# Design review: a minibinder against a Listeria DUF4303 protein

The target was a DUF4303 domain-containing protein from Listeria.

Target sequence: MNNKSKNEIIEVLYDAVEKSFLSLFTEHGDEHFYYCTIVMVEAGTPCISAQSYESLDKYIKENGMSDEDKADCKWSWADSLYCGYGYDEYFNKVEELFEERFVDAESDDCQYENEYKTWLEAMETVMKMLDQKGIFGKRKKRDEIFIFSEESPPNDESEEFYKCGERLNPPTAYKKWVADWS

Starting binder sequence: MEGLTLKEALRIVYQAVRGSKEGKEALFDFAQFADSPHALRNPDEFFDKVREVASRLPPELAREFKEFQARLFKERRKENGPKGSVPRPPRR

This is the structural model for those sequences.
Amino acid sequence: MNNKSKNEIIEVLYDAVEKSFLSLFTEHGDEHFYYCTIVMVEAGTPCISAQSYESLDKYIKENGMSDEDKADCKWSWADSLYCGYGYDEYFNKVEELFEERFVDAESDDCQYENEYKTWLEAMETVMKMLDQKGIFGKRKKRDEIFIFSEESPPNDESEEFYKCGERLNPPTAYKKWVADWS
Amino acid sequence: MEGLTLKEALRIVYQAVRGSKEGKEALFDFAQFADSPHALRNPDEFFDKVREVASRLPPELAREFKEFQARLFKERRKENGPKGSVPRPPRR
């Protein structure tokens, strides 16, 4: 019986996610990032996404979008030039572990749901750990960045969606994000 | 895929492409496109993308994928409109 310990998932995810964001911030160090997230897409292996004010403007321009469209893209993991950044370089071990654990879980609905939930929890934990390490900045800089952990398609439980944002962010960053969804 | 919840359908589709890098990339590309509010406002672009992604999947899965996405597209537009893919915020 495979060990379903959340710690193994956290260790592998942490390494991949850290390298991806640090690489992004280094290669685009002239940009002002405001959104950094990890997303599990269509029940597949997680990846990161991020957005800066500069990359948002570029995305809108390249796609011929309006100012109304810009508001819709602002907090979207999917509407970003940096969606999946670093995946091919850094996520090979994550993908290997993900597929291994889900092969073991596929024959039993209960085991599948437990494994899926464990990955969501590990994703949020990794974002917390990286925040504590300071990769998203400290004090005033940290207040300018909203970090998140999400699944696509989103869960219908809207209360948990906002609780996740509140758990991961200082009040200033959280309030900016909430205000845009109101 | 008839009668399945969204999560059940995603589980089946993911299981079908396990071990296929091309299949996983196709589904990721679709998810990235489809999760955009812009996609819900552009039915022709949406179904062009569904067909493009389906061409990258095994034939039997491609048929099920197209049918499932057509059903979900109608449900998402009916419930939430172009901007409503994200759950409402809880009251404070």

Binding was never measured, and every structure and outcome described here was a computational prediction.

## 1. S36E and K83E

The binder loop changes S36E and K83E were together predicted to be strongly deleterious. S36 had hydrogen-bonded to target D79 and K83 had rested against target D72, but the variant could not be placed reliably on the target. Putting glutamates near those aspartates probably caused charge repulsion, although the share of each change was unresolved. Both were discarded.

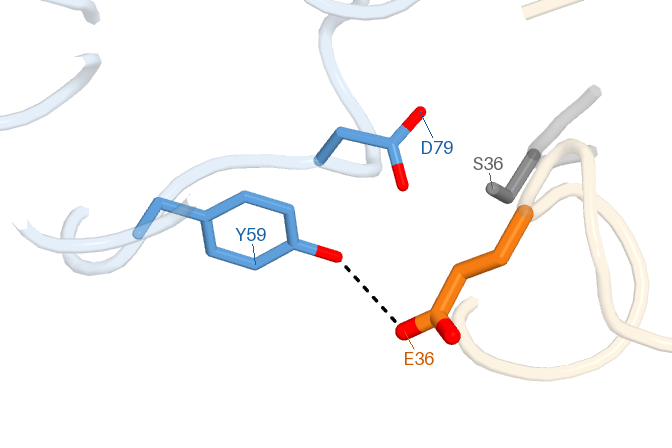
S36E near target Y59 and D79, with the old side chain in gray, the new one in orange and target residues in blue. Throughout, dashed lines are the polar contacts of just the one model drawn; the text counts only contacts that most of the models share.

## 2. R11Y

Predicted affinity decreased with R11Y, in the binder's first helix. The arginine had formed a salt bridge with target D109, hydrogen-bonded to the backbone of E106 and lain against Y112. No dependable binding mode emerged for the tyrosine variant. An uncharged, rigid ring was presumably a poor substitute for a flexible cation on this acidic patch, and R11 stayed.

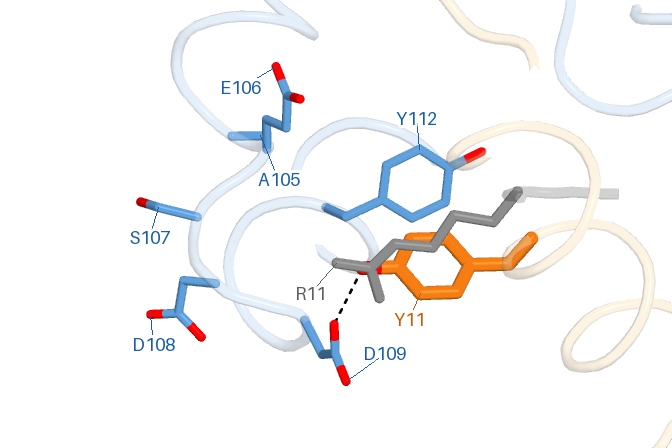
R11Y beside target E106, D109 and Y112.

## 3. F28L

In the binder's second helix, F28L produced a large decrease in predicted affinity. The phenylalanine had nestled against the hydrophobic target residues V41, C47 and C83, whereas the leucine variant's placement was uncertain. Leucine is also hydrophobic, so the result suggested that the site needed the size or flat face of the ring. The change was rejected.

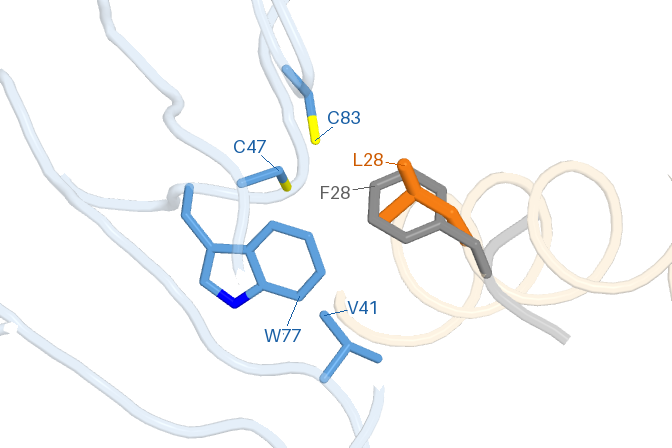
F28L among target V41, C47, W77 and C83.

## 4. Q32N

Q32N, one turn further along the same helix, was predicted to be highly deleterious. Q32 had contacted target W77, A78 and C83 and hydrogen-bonded to the A78 backbone. With asparagine, the complex was too uncertain for contacts to be assigned. Asparagine keeps the amide but is one methylene shorter, so reach was the likely problem: a backbone partner has little freedom to move closer. Q32 was retained.

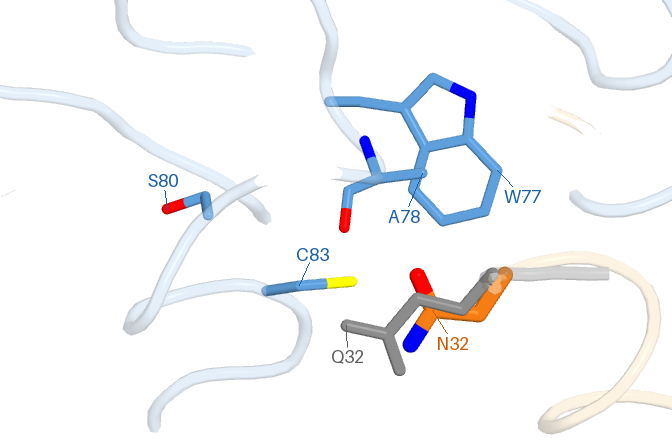
Q32N with target W77, A78, S80 and C83.

## 5. Q15M and K83H

Combining Q15M in the first helix with the loop change K83H was predicted to be neutral. Methionine kept the glutamine's contact with target E106 and added Y112, while histidine lost the lysine's contact with target D72. Elsewhere, binder L10 and A31 left target E42, A31 met target V41, and binder P89 met target F161. These differences may have cancelled out or each been minor, and the parent sequence was unchanged.

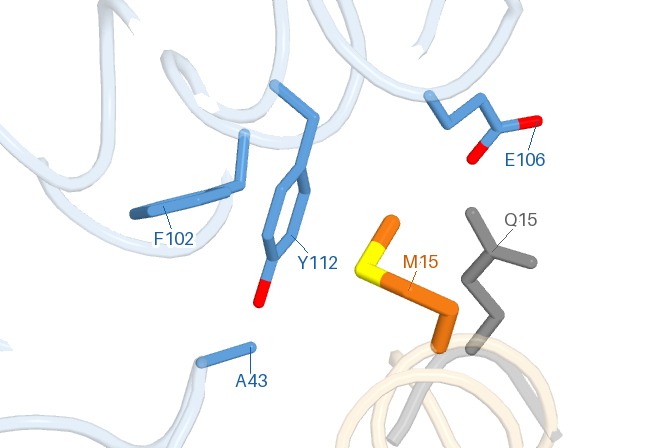
Q15M near target A43, F102, E106 and Y112.

## 6. R88K

Predicted affinity held about level with R88K, in the binder's C-terminal loop. The arginine had only grazed target Y162, and the lysine found no consistent partner. Exchanging one positive side chain for another at such a peripheral position apparently mattered little, and the change was not kept.

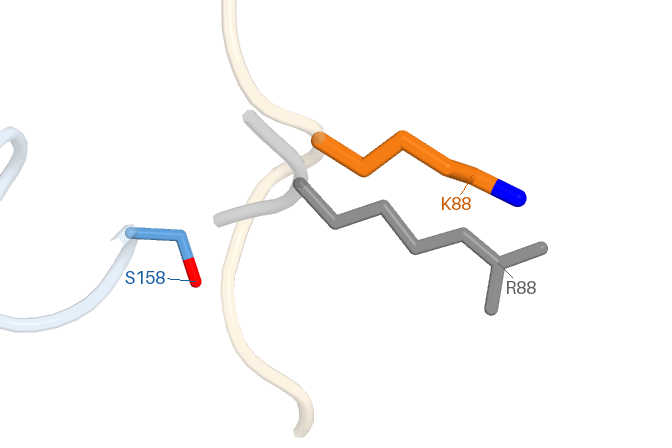
R88K with target S158.

## 7. H38R and R56F

H38R, in the loop after the second helix, and R56F, in the third helix, together gave a large increase in predicted affinity. Binder residue 38 lay against target M65 both before and after, and residue 56 had no lasting contact with the target in either form. Binder K7 gained a salt bridge with target E42, while binder A31 lost contact with that glutamate.

These modest differences did not explain so large an effect. Arginine may have suited the acidic target, or phenylalanine may have influenced the binder's own fold, but this step could not separate them. Both changes entered the parent sequence.

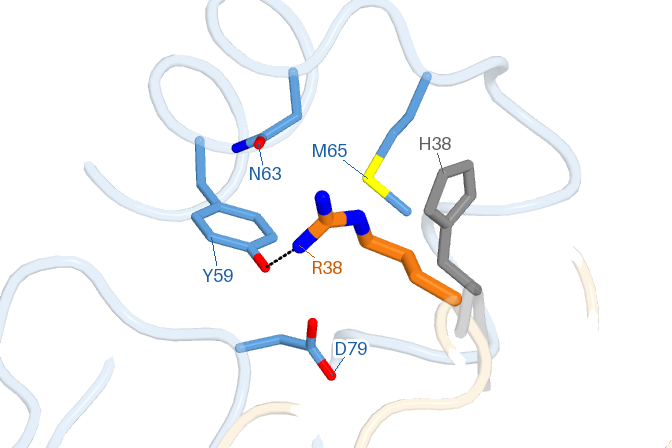
H38R beside target Y59, N63, M65 and D79.

## 8. P37S

The neighbouring loop change P37S was predicted to be beneficial. Serine preserved the proline's contact with target D72 and hydrogen-bonded to target D79 through both its backbone and its side chain. Proline has neither a backbone NH nor a hydroxyl, so offering these donors to a carboxylate plausibly accounted for the gain.

Nearby, binder S36 gave up its own hydrogen bond to D79 and settled against target A78, while binder R38 reached target Y59 and hydrogen-bonded to N63. P37S was carried forward.

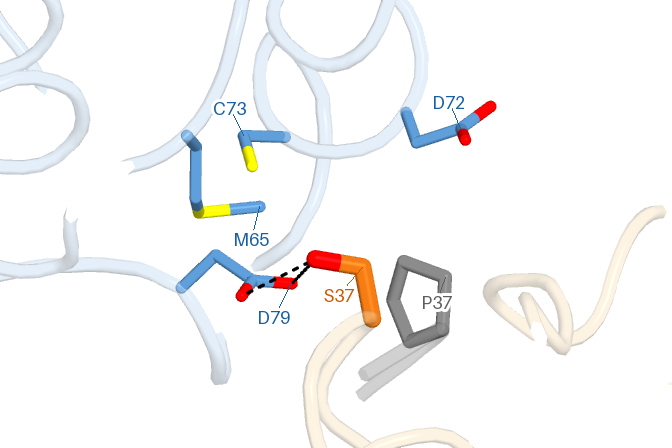
P37S with target M65, D72, C73 and D79.

## 9. A26L

A26L, in the second helix, left predicted affinity essentially unchanged. Neither alanine nor leucine engaged the target consistently, so the extra hydrophobic bulk seemingly had nothing to contribute to the interface. The parent sequence kept A26.

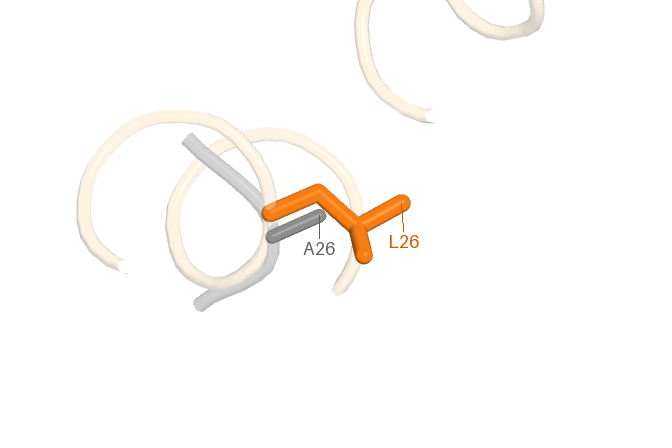
A26L, with no target residue near enough to be drawn.

## 10. K7N and R11E

The first-helix pair K7N and R11E was predicted to be deleterious. K7 had formed salt bridges with target E42 and E151 and hydrogen bonds with Y116 and the P153 backbone. Asparagine still touched E42 and P153 but made none of those polar interactions. Glutamate at binder position 11 remained against target Y112, but lost the salt bridge to D109 and sat near the similarly charged E42.

A new hydrogen bond from binder R18 to the backbone of target E99 did not make up the difference. Poorer charge complementarity was the likely cause, though neither change was isolated, and both were dropped.

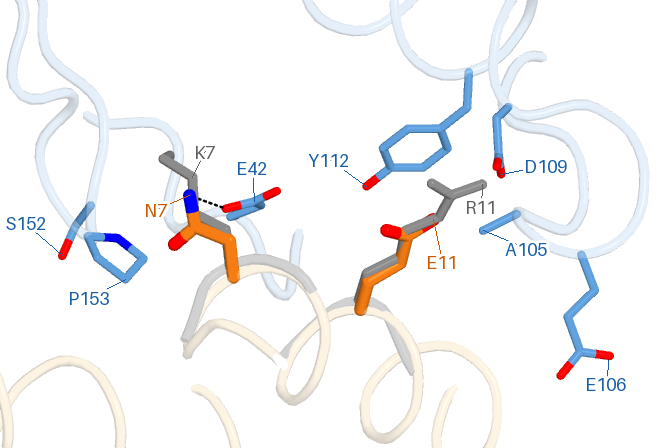
K7N and R11E near target E42, E106, D109, Y112 and P153.

## 11. P87F

With P87F in the C-terminal loop, predicted affinity increased. The proline had no regular partner on the target, whereas phenylalanine lay against target P153, a favourable type of pairing between aromatic and proline rings.

The surrounding contacts also shifted. Binder K83 formed a salt bridge with target D69, and binder R88 and R91 met target P154 and W181, respectively. Binder P89 left target F161 and W181, and binder P90 left target S158. The gain could therefore have come from the new contact, the rearranged tail or both. P87F joined the parent sequence.

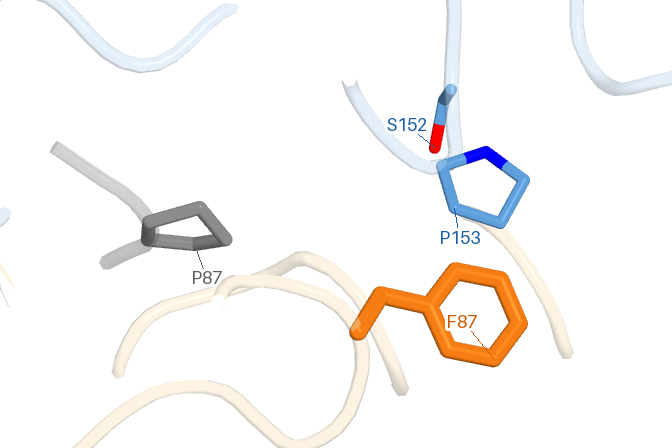
P87F beside target S152 and P153, with the old binder superimposed on the new pose.

## 12. P89N and R92M

Two further tail changes, P89N and R92M, were jointly predicted to be neutral. P89 had only brushed target P154 and D156, while asparagine hydrogen-bonded to D156. Binder residue 92 had no stable contact either way. A hydrogen bond at the edge of an interface competes with water, which may explain the lack of benefit. Neither change was adopted.

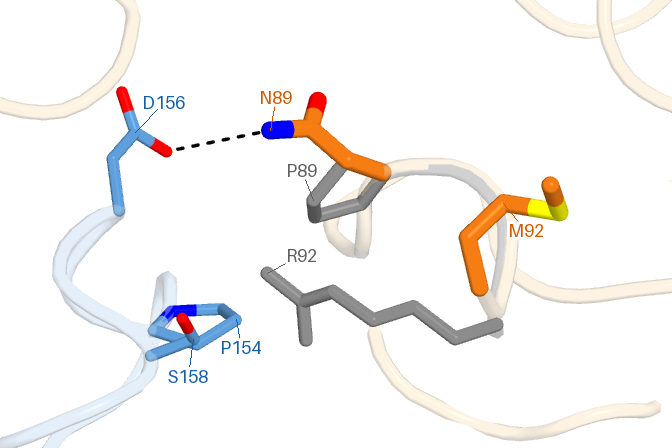
P89N and R92M with target P154, D156 and S158.

## 13. R38G and R92K

Predicted affinity barely moved when R38G was combined with R92K. Glycine gave up the arginine's packing against target Y59, N63 and M65 and its hydrogen bond to N63, making only glancing contact with M65 and D79. Binder residue 92 remained unengaged. Binder R88 gained a salt bridge with target D79, and binder K7 lost its hydrogen bond to target Y116.

The R38 side chain thus appeared dispensable in this setting, unless the new salt bridge compensated for it. This was further reason not to credit step 7 to the arginine alone. The parent sequence stood.

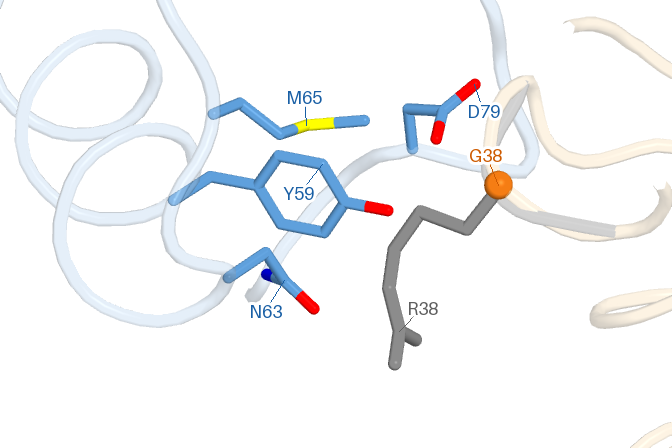
R38G near target Y59, N63, M65 and D79.

## 14. R38K

R38K on its own was predicted to be neutral. Lysine reproduced the arginine's contacts with target Y59, N63 and M65, including the hydrogen bond to N63, although binder S37 lost touch with target D72. Taken with the glycine variant, this suggested a tolerant position. R38 remained in place.

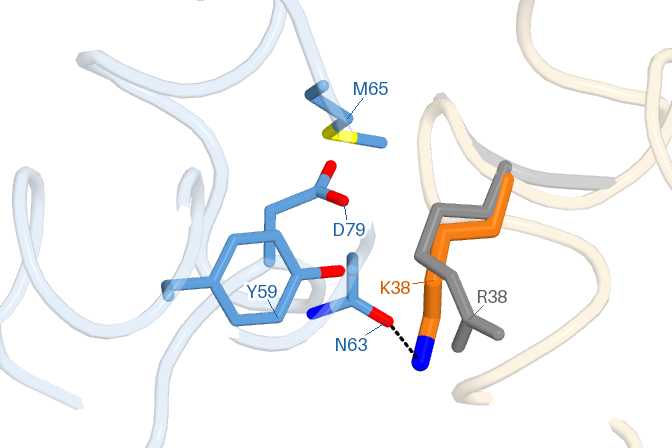
R38K beside target Y59, N63, M65 and D79.

## 15. Q15R and S20N

Q15R in the first helix, with S20N in the following loop, made no appreciable difference to predicted affinity. Arginine pressed against target E106, which glutamine had only skimmed in this parent sequence, and binder residue 20 stayed out of the interface. Binder R11 traded its salt bridge with target D109 for bridges to E42 and E113 and a hydrogen bond to Y112. The acidic patch seemed to offer alternative partners of similar value. Both changes were set aside.

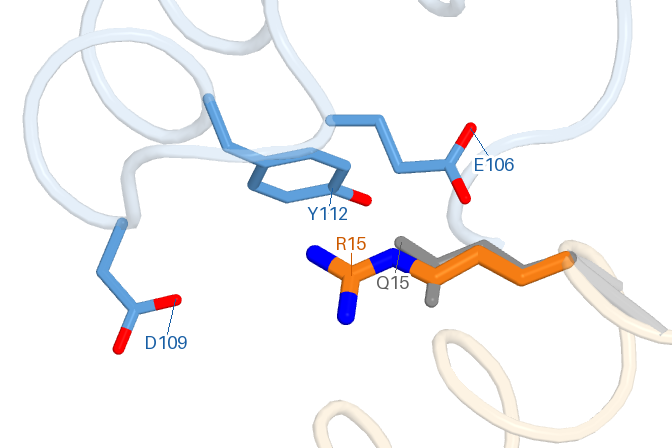
Q15R with target E106, D109 and Y112.

## 16. F87I

The tail change F87I was predicted to be neutral. Isoleucine lay against target P153 as phenylalanine had, suggesting that hydrophobic bulk sufficed without an aromatic ring. Binder Q15 gained contact with target E106 and binder R88 formed a salt bridge with target D79, while binder E25 came near the like charge of target D88. F87 was kept.

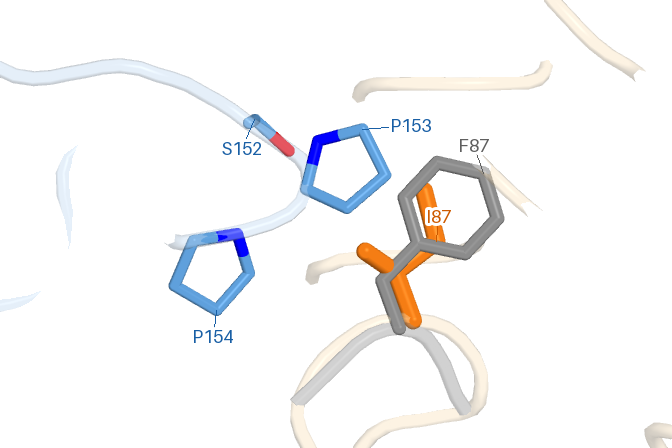
F87I near target S152, P153 and P154.

## The resulting design and the target's preferences

The best design was the parent sequence established in step 11, carrying P37S, H38R, R56F and P87F. Its predicted affinity was far higher than that of the starting sequence, and its interface was modelled with confidence.

Final binder sequence: MEGLTLKEALRIVYQAVRGSKEGKEALFDFAQFADSSRALRNPDEFFDKVREVASFLPPELAREFKEFQARLFKERRKENGPKGSVFRPPRR

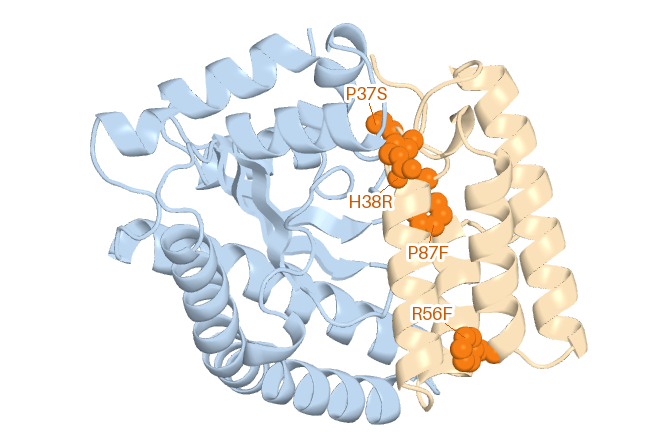
The whole final complex, with the target in pale blue, the binder in pale orange and side chains that differ from the start as orange spheres.

The predictions favored a close fit along the binder's second helix: phenylalanine at position 28 against target V41, C47, W77 and C83, and glutamine at 32 reaching the target A78 backbone. Even conservative replacements with smaller residues were strongly deleterious in the models. On the first helix, they favored long, positive side chains, with R11 facing target D109 and K7 facing target E42 and E151, although K7 was changed only alongside R11. Binder Y14, R18, K24 and D35 also contacted the target, but their importance went untested.

In the binder's loops, the predictions favored a small hydrogen-bond donor at 37 for target D79 and a bulky hydrophobic residue at 87 for target P153. H38R and R56F were supported as a pair, although position 38 accepted other residues. The changes tried at binder positions 15, 20, 26, 88, 89 and 92 offered no predicted gain. The models argued against shrinking residues 28 or 32, removing positive charge from the first helix, and introducing acidic side chains opposite the target's own carboxylates.